# Tuning a nanobody against ribosomal protein uL29

The starting design is a 124-residue nanobody whose three CDR loops rest on a mostly helical surface of uL29, a large ribosomal subunit protein from the Terrabacteria group.

Target: MALPKIEDARSLSDAELEQEILAAKRQLFDLRLQKATKRLEKPHQFKHLKHRIAQLMTVERERQLAKQKESTDTSQSDTPQSEQSDTPQSESDE

Starting nanobody: QVQLVESGGSLVQPGGSLRLSCAASGRTSRIQAMGWFRQAPGKEREFVAAINVIIGEANYADSAKGRFTLSRDNTKNTVYLQMNSLKPDDTAVYYCAAMLIVRNYDDESDYDYWGQGTQVTVSS

Backbone model:
Amino acid sequence: MALPKIEDARSLSDAELEQEILAAKRQLFDLRLQKATKRLEKPHQFKHLKHRIAQLMTVERERQLAKQKESTDTSQSDTPQSEQSDTPQSESDE
Amino acid sequence: QVQLVESGGSLVQPGGSLRLSCAASGRTSRIQAMGWFRQAPGKEREFVAAINVIIGEANYADSAKGRFTLSRDNTKNTVYLQMNSLKPDDTAVYYCAAMLIVRNYDDESDYDYWGQGTQVTVSS
């Protein structure tokens, strides 16, 4: 069926987005544990879940940049990324 | 702690369509998948379809492929089973189920919560 689209993530409220990111990271942790114990039955879900997390974090980052630009006069334009966006880069098979 | 309530079961004619819904309430934030099983009289309960509520990817039994579509709304707590081209063989009680940790979608023992079921009857 249709893979989730970033437009679906953009329709979420800030609260819903935060909840979705938390839920996706929780599922990623569970799949990593299943993979480490050789119990993972459907490994393609691991790739699809990583893609979803990337979509959600992209939207989160866009919202953070918009808020920071509005309120920042003297800071560097580089915004610290959220904890979630630093973690899952190239982690494919941990 | 999680309650599942099915609705939409009805009597329909062969070839007809029906949409079942399952609403989850309670501590739903840890649910990773929701799905449907069915049990015809005198038969074992069998897998119909399940959806990973995070990824949005659905998985179907062979008997459901091409005729049934599983989806969820934006609330994430309600899933829908759209059933088209219904046959008398589809007559059963349909049960909603939820899985806290995604494992085998077609293994009923991996599901932690179950609804009470909704009757679907396909006859002329």
């Amino acid at each position: 069926m249709a893979l989730p689209k970033i437009e679906d993530a953009r329709s979420l409220s800030d609260a819903e987005l935060e909840q979705e990111i938390l839920a996706a990271k929780r599922q990623l942790f569970d799949l990593r544990l299943q993979k480490a114990t050789k119990r993972l039955e459907k490994p393609h879900q691991f790739k699809h879940l990583k893609h979803r997390i990337a979509q959600l974090m992209t939207v989160e980052r866009e919202r953070q940049l918009a808020k920071q630009k509005e309120s920042t006069d003297t800071s560097q334009s580089d915004t610290p990324q959220s904890e979630q966006s630093d973690t899952p880069q190239s982690e494919s098979d941990e | 702690q999680v309650q599942l309530v099915e609705s939409g079961g009805s009597l329909v004619q062969p070839g007809g369509s029906l949409r079942l819904s399952c609403a989850a309430s309670g501590r739903t934030s840890r649910i990773q998948a929701m799905g449907w099983f069915r049990q015809a009289p005198g038969k074992e309960r069998e897998f119909v379809a399940a959806i990973n509520v995070i990824i949005g990817e659905a998985n179907y039994a062979d008997s459901a492929k091409g005729r049934f579509t599983l989806s969820r709304d934006n609330t994430k707590n309600t899933v829908y089973l759209q059933m088209n081209s219904l046959k008398p063989d589809d007559t059963a009680v349909y049960y909603c189920a939820a899985m806290l940790i995604v494992r085998n979608y077609d293994d009923e023992s991996d599901y932690d919560y179950w609804g009470q079921g909704t009757q679907v009857t396909v006859s002329s």

Numbering runs sequentially along each chain, with no antibody scheme. In CDR2, the nanobody's I54 lies against target A23, A24, Q27 and L49, with I55 alongside. CDR1 sits by target R26, Q27 and D30, while CDR3 stretches from target D30 to Q45.

Every structure and binding outcome here is computed, and none has been tested experimentally. Each variant is built on and compared with the template, the best design so far. Substituted positions always belong to the nanobody.

## 1. Q32Y/I101L/N104Y

Q32 touches target Q27 and hydrogen-bonds to D30, while I101 and N104 rest on target D30 and E41. Is Q32Y/I101L/N104Y neutral for predicted binding?

No, it's detrimental, and the model finds no reliable pose. Two bulky rings may suit these polar contacts poorly, though no single substitution can be blamed.

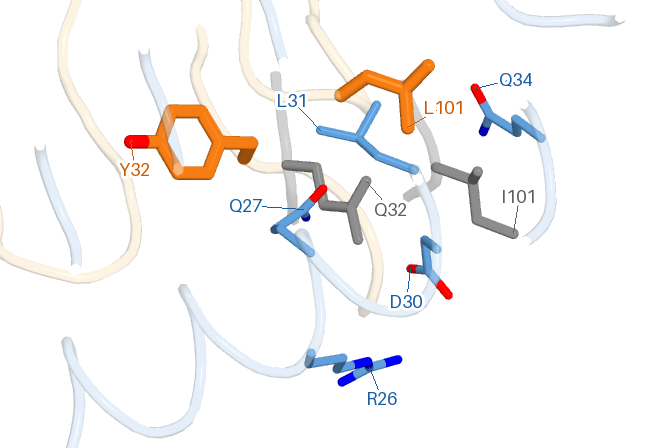
Q32Y and I101L near target Q27, D30 and L31, with old side chains gray, new ones orange and target residues blue. Throughout, dashed lines are the polar contacts of just the one model drawn; the description keeps to bonds found in a majority of the models.

## 2. R30W/G56W/L100V

R30 sits near the like-charged target R26, G56 grazes target A2, and L100 has no steady contact. What's the predicted verdict on R30W/G56W/L100V?

Favorable: stronger binding, and this becomes the template. W30 packs against target R26 and hydrogen-bonds to it through the backbone, W56 covers target P4 and D8, and V100 brushes R26. Relieved repulsion and added buried surface probably share the credit.

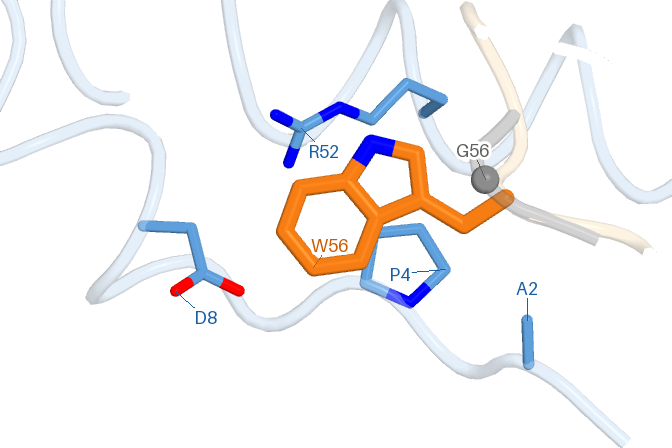
G56W beside target A2, P4 and D8.

## 3. W56D/Y105R

W56 lies on target P4 and D8, and Y105 on target Q45. What does W56D/Y105R do to the modelled strength of the complex?

It weakens it sharply, leaving no dependable pose. Aspartate gives up the ring and may repel target D8, though the arginine could also contribute.

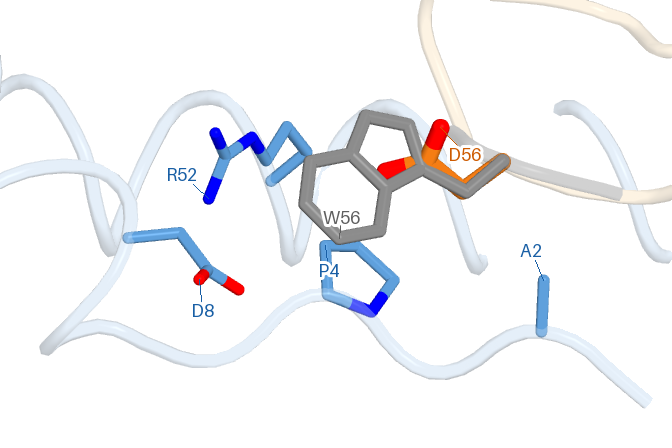
W56D near target P4 and D8, overlaid on the template's pose.

## 4. I101V/R103N

I101 leans on target D30, and R103 is close to another arginine, target R39. Is I101V/R103N a neutral change in the prediction?

No, it's very detrimental, and the nanobody's placement becomes uncertain. Removing a like-charge pairing ought to help, so the contacts don't explain this.

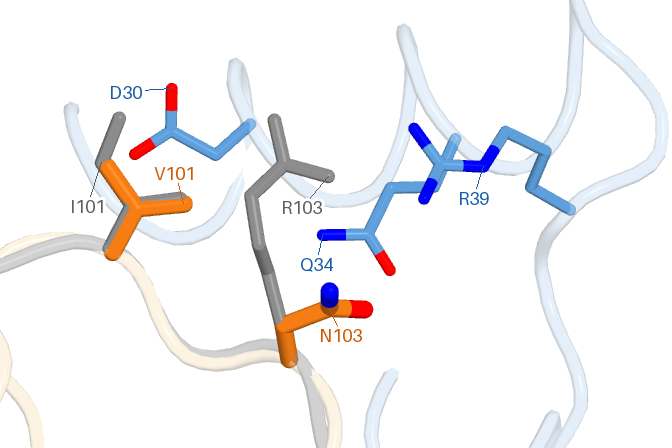
I101V and R103N near target D30, Q34 and R39, overlaid on the template's pose.

## 5. N52D/N59G/Y105L

The nanobody's N52 hydrogen-bonds to target Q27, N59 skims target K42, and Y105 rests on target Q45. How does predicted binding fare with N52D/N59G/Y105L?

It is much weaker, with no trustworthy pose. Aspartate cannot donate a hydrogen bond as asparagine does, which may matter, but the effects are inseparable.

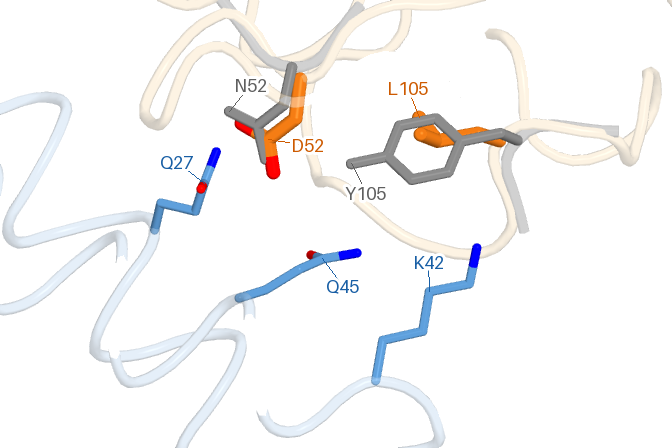
N52D and Y105L near target Q27, K42 and Q45, overlaid on the template's pose.

## 6. Q32R/I55M

Q32 engages target Q27 and D30, while I55 nestles against target Q45, H48 and L49. What does Q32R/I55M do to the complex's expected strength?

It weakens it greatly, and no convincing pose emerges. Arginine might be repelled by target R26, or flexible methionine might fit less snugly than isoleucine.

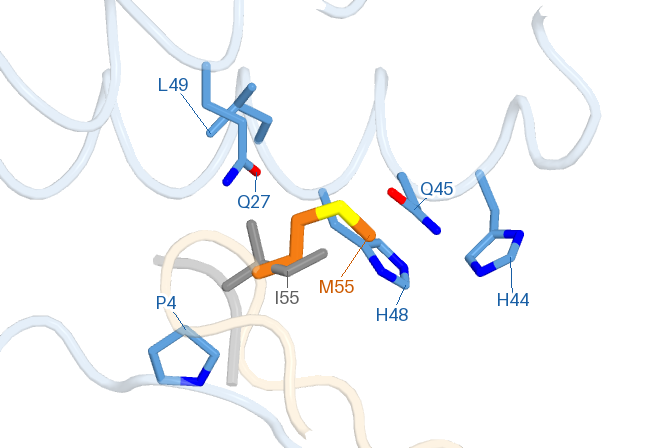
I55M among target Q45, H48 and L49, overlaid on the template's pose.

## 7. E57A/I101V

E57 touches and hydrogen-bonds to target H44, and I101 sits on target D30. Is E57A/I101V neutral as far as predicted binding goes?

Yes, roughly, so the template stays. A57 loses steady contact, while V101 still meets target D30. The nanobody's N52 gains a hydrogen bond to target Q45, and its K76 loses a salt bridge to target E20. Valine's tolerance here casts suspicion on R103N in variant 4.

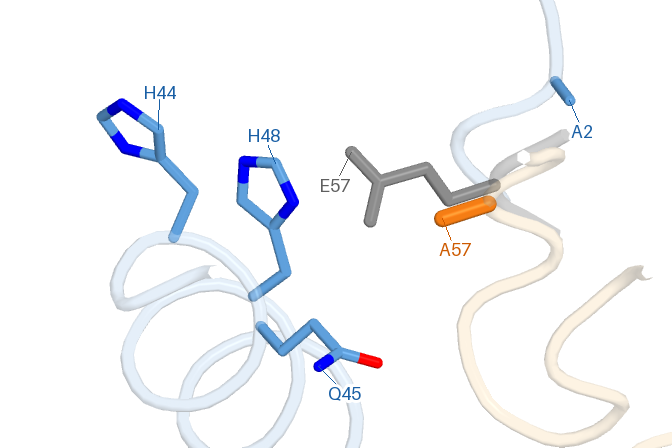
E57A beside target H44, Q45 and H48.

## 8. I31L/V53I/N59H

I31, V53 and N59 only graze target R26, E20 and K42, respectively. What's the computed verdict on I31L/V53I/N59H?

Unfavorable: weaker binding, without a settled pose. Such faint contacts explain little, but these residues may help shape their loops.

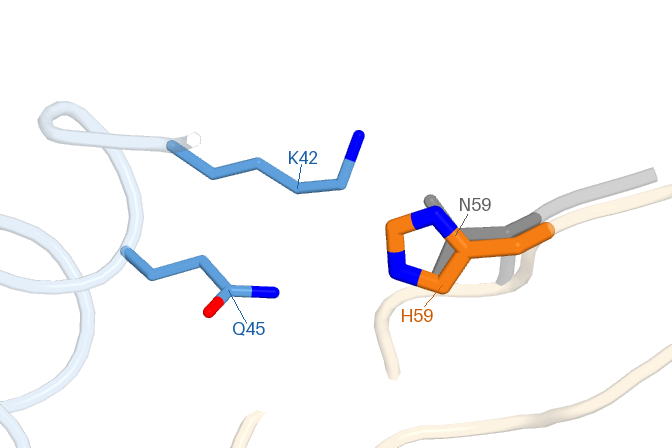
N59H near target K42 and Q45.

## 9. R103K/Y105K

R103 neighbors target R39, and Y105 lies against target Q45. What does R103K/Y105K do to the predicted strength of the complex?

Nothing notable, and the template is kept. K103 brushes target Q34 and E41, and K105 brushes E41. The nanobody's V102 gains contact with target Q27, while its K76 loses the salt bridge. The ring at 105 seems dispensable here, pointing toward the other substitutions in variants 3 and 5.

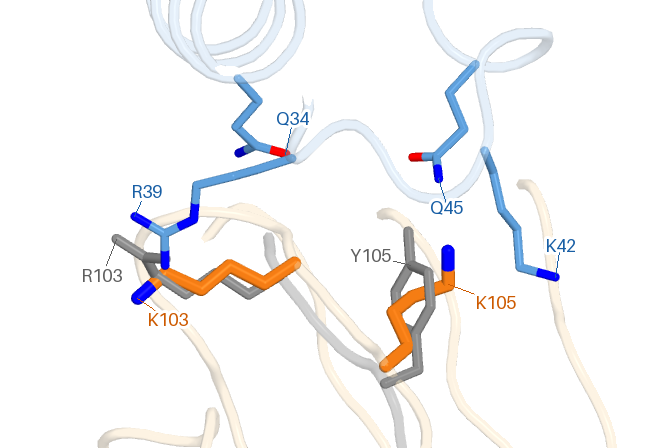
R103K and Y105K near target Q34, R39, K42 and Q45.

## 10. R103G

R103's one notable contact is still its like-charged neighbor, target R39. Is R103G alone neutral in the model?

No, it's severely detrimental, and the pose becomes unreliable. With lysine tolerated and asparagine suspect, a long, positive side chain may support CDR3 in a way the contacts don't reveal.

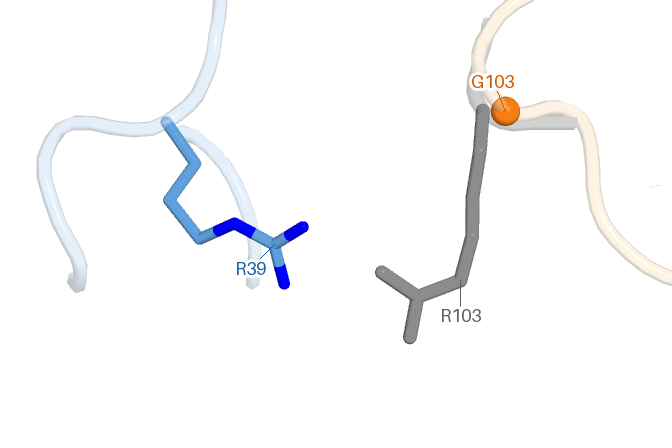
R103G near target R39, overlaid on the template's pose.

## 11. V102F

V102 makes a backbone hydrogen bond to target Q34. What's the predicted binding verdict on V102F?

Very favorable: much stronger binding, giving a new template. F102 packs against target Q27, D30, L31 and Q45, with backbone hydrogen bonds to both D30 and Q34. The ring apparently fills space between helices that valine leaves empty. The nanobody's Q32 trades its hydrogen bond with target D30 for bonds to A23 and Q27, and its I101 eases off D30.

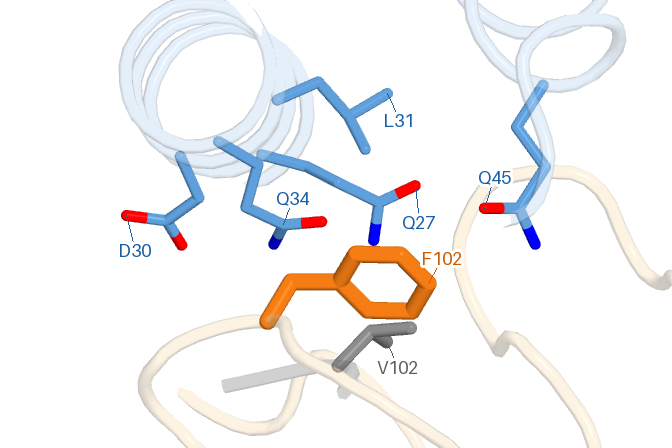
V102F among target Q27, D30, L31, Q34 and Q45.

## 12. I101T/D110N

I101 now just skims target D30, and D110 has no steady partner. What does I101T/D110N do to the modelled complex?

It strengthens it, and both substitutions join the template. The contacts are unchanged and offer no explanation. Threonine may better suit an exposed position, or removing a charge may help the loop.

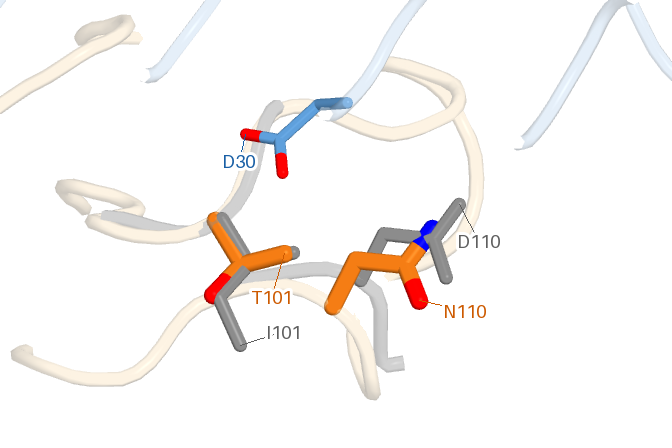
I101T and D110N, with target D30.

## 13. I55N

I55 fits against target Q45, H48 and L49. Is I55N neutral for expected binding?

No, it's highly detrimental. N55 keeps only target H48, and the nanobody's E57 loses a hydrogen bond to target Q45. New hydrogen bonds from its N59 and V100 don't compensate. The patch around target L49 probably needs a well-fitting hydrophobic partner.

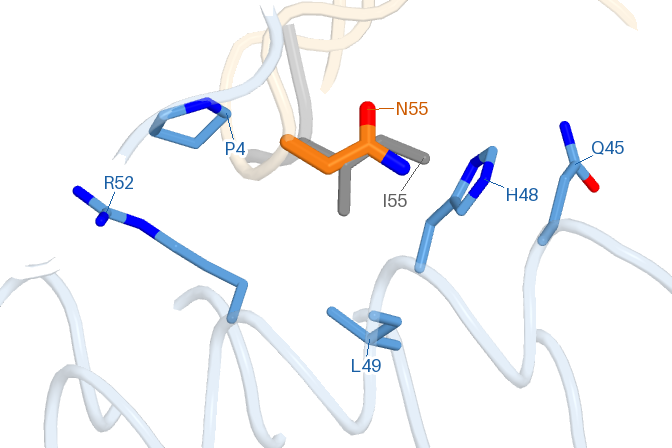
I55N beside target Q45, H48 and L49.

## 14. W56Y/F102V/N104D

W56 covers target M1, P4 and D8, F102 sits between target L31 and Q45, and N104 hydrogen-bonds to target E41. What's the model's verdict on W56Y/F102V/N104D?

Unfavorable: far weaker binding. Y56 keeps only target P4, V102 keeps only its backbone bond to target Q34, and D104 presses a negative charge against target E41. Each plausibly costs something.

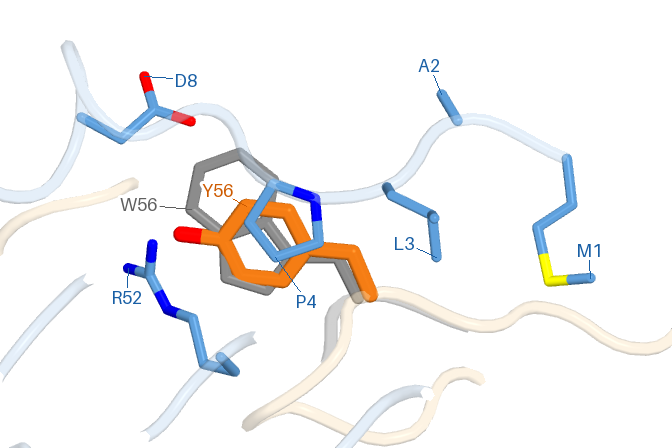
W56Y near target M1, P4 and D8.

## 15. W30G/F102V

W30 by now only brushes target R26, while F102 lies against target Q27, D30, L31 and Q45. What does W30G/F102V do to predicted strength?

It weakens it greatly. G30 still grazes target R26, but V102 loses the ring's packing, and the nanobody's S29 lets go of target Q19 and R26. Given variant 11, F102V is the likely main cause, though glycine may also loosen CDR1.

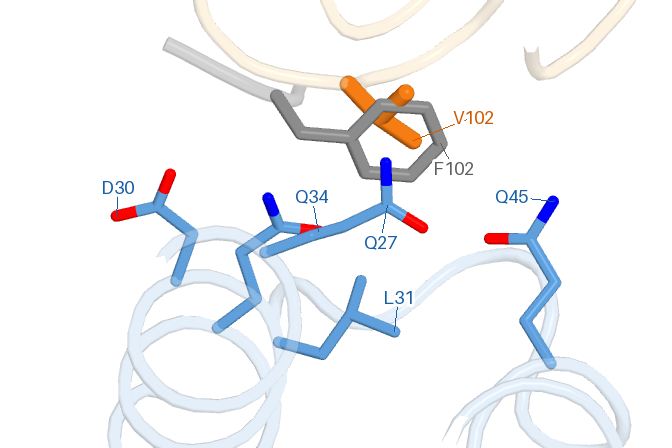
F102V among target Q27, D30, L31, Q34 and Q45.

## 16. W56N/F102L

W56 spans target M1, P4 and D8, and F102 bridges target Q27, D30, L31 and Q45. Is W56N/F102L neutral for computed binding?

No, it's detrimental. N56 holds only target P4. L102 retains target Q27, L31 and the backbone bond to Q34, but misses D30 and Q45. The drop is milder than in the F102V variants, suggesting that leucine partly replaces the ring, though the accompanying substitutions differ.

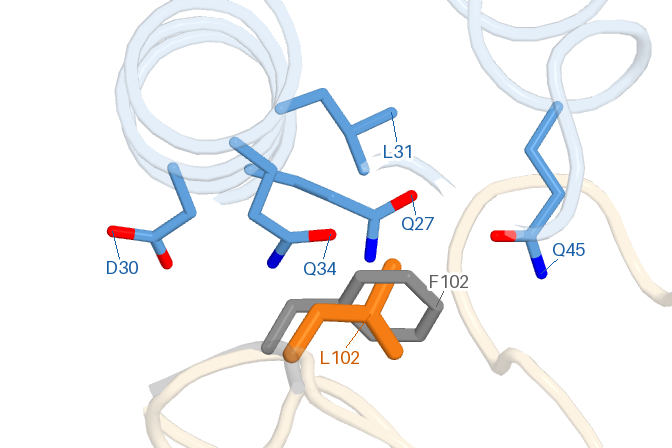
F102L among target Q27, D30, L31, Q34 and Q45.

## What uL29 wants from a binder

The best design is variant 12, carrying R30W/G56W/L100V/I101T/V102F/D110N. Its modelled interface is confident, and it is predicted to bind far better than the start.

Final nanobody: QVQLVESGGSLVQPGGSLRLSCAASGRTSWIQAMGWFRQAPGKEREFVAAINVIIWEANYADSAKGRFTLSRDNTKNTVYLQMNSLKPDDTAVYYCAAMVTFRNYDDESNYDYWGQGTQVTVSS

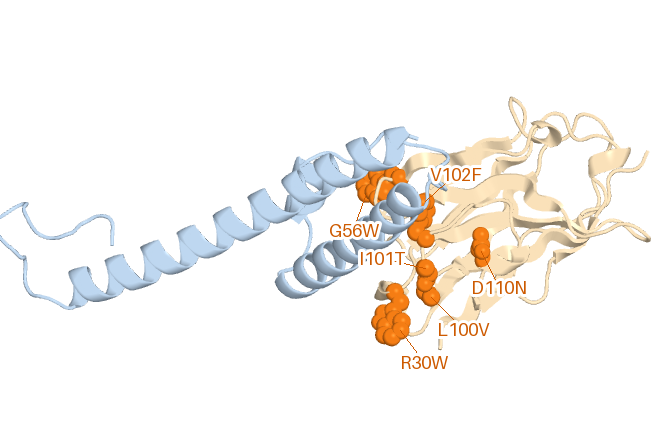
The final complex, with the target pale blue, the nanobody pale orange and side chains that differ from the start as orange spheres.

The predictions favor hydrophobic side chains anchored between the target's helices. Single substitutions give the clearest support: phenylalanine at nanobody position 102, against target Q27 and L31, and isoleucine at 55, against target H48 and L49. The nanobody's I54 packs alongside but is untested. Tryptophan at 56 appears to suit target M1, P4 and D8, although it only ever changes in combination.

Around these anchors, the models favor keeping the nanobody's neutral amides: Q32 and N52 for target Q27, and N104 for target E41. Position 103 seems to need arginine or lysine, while 57 and 105 look more forgiving.

They argue against shrinking 102, making 55 polar or putting glycine at 103, and more tentatively against negative charges facing target D8 or E41.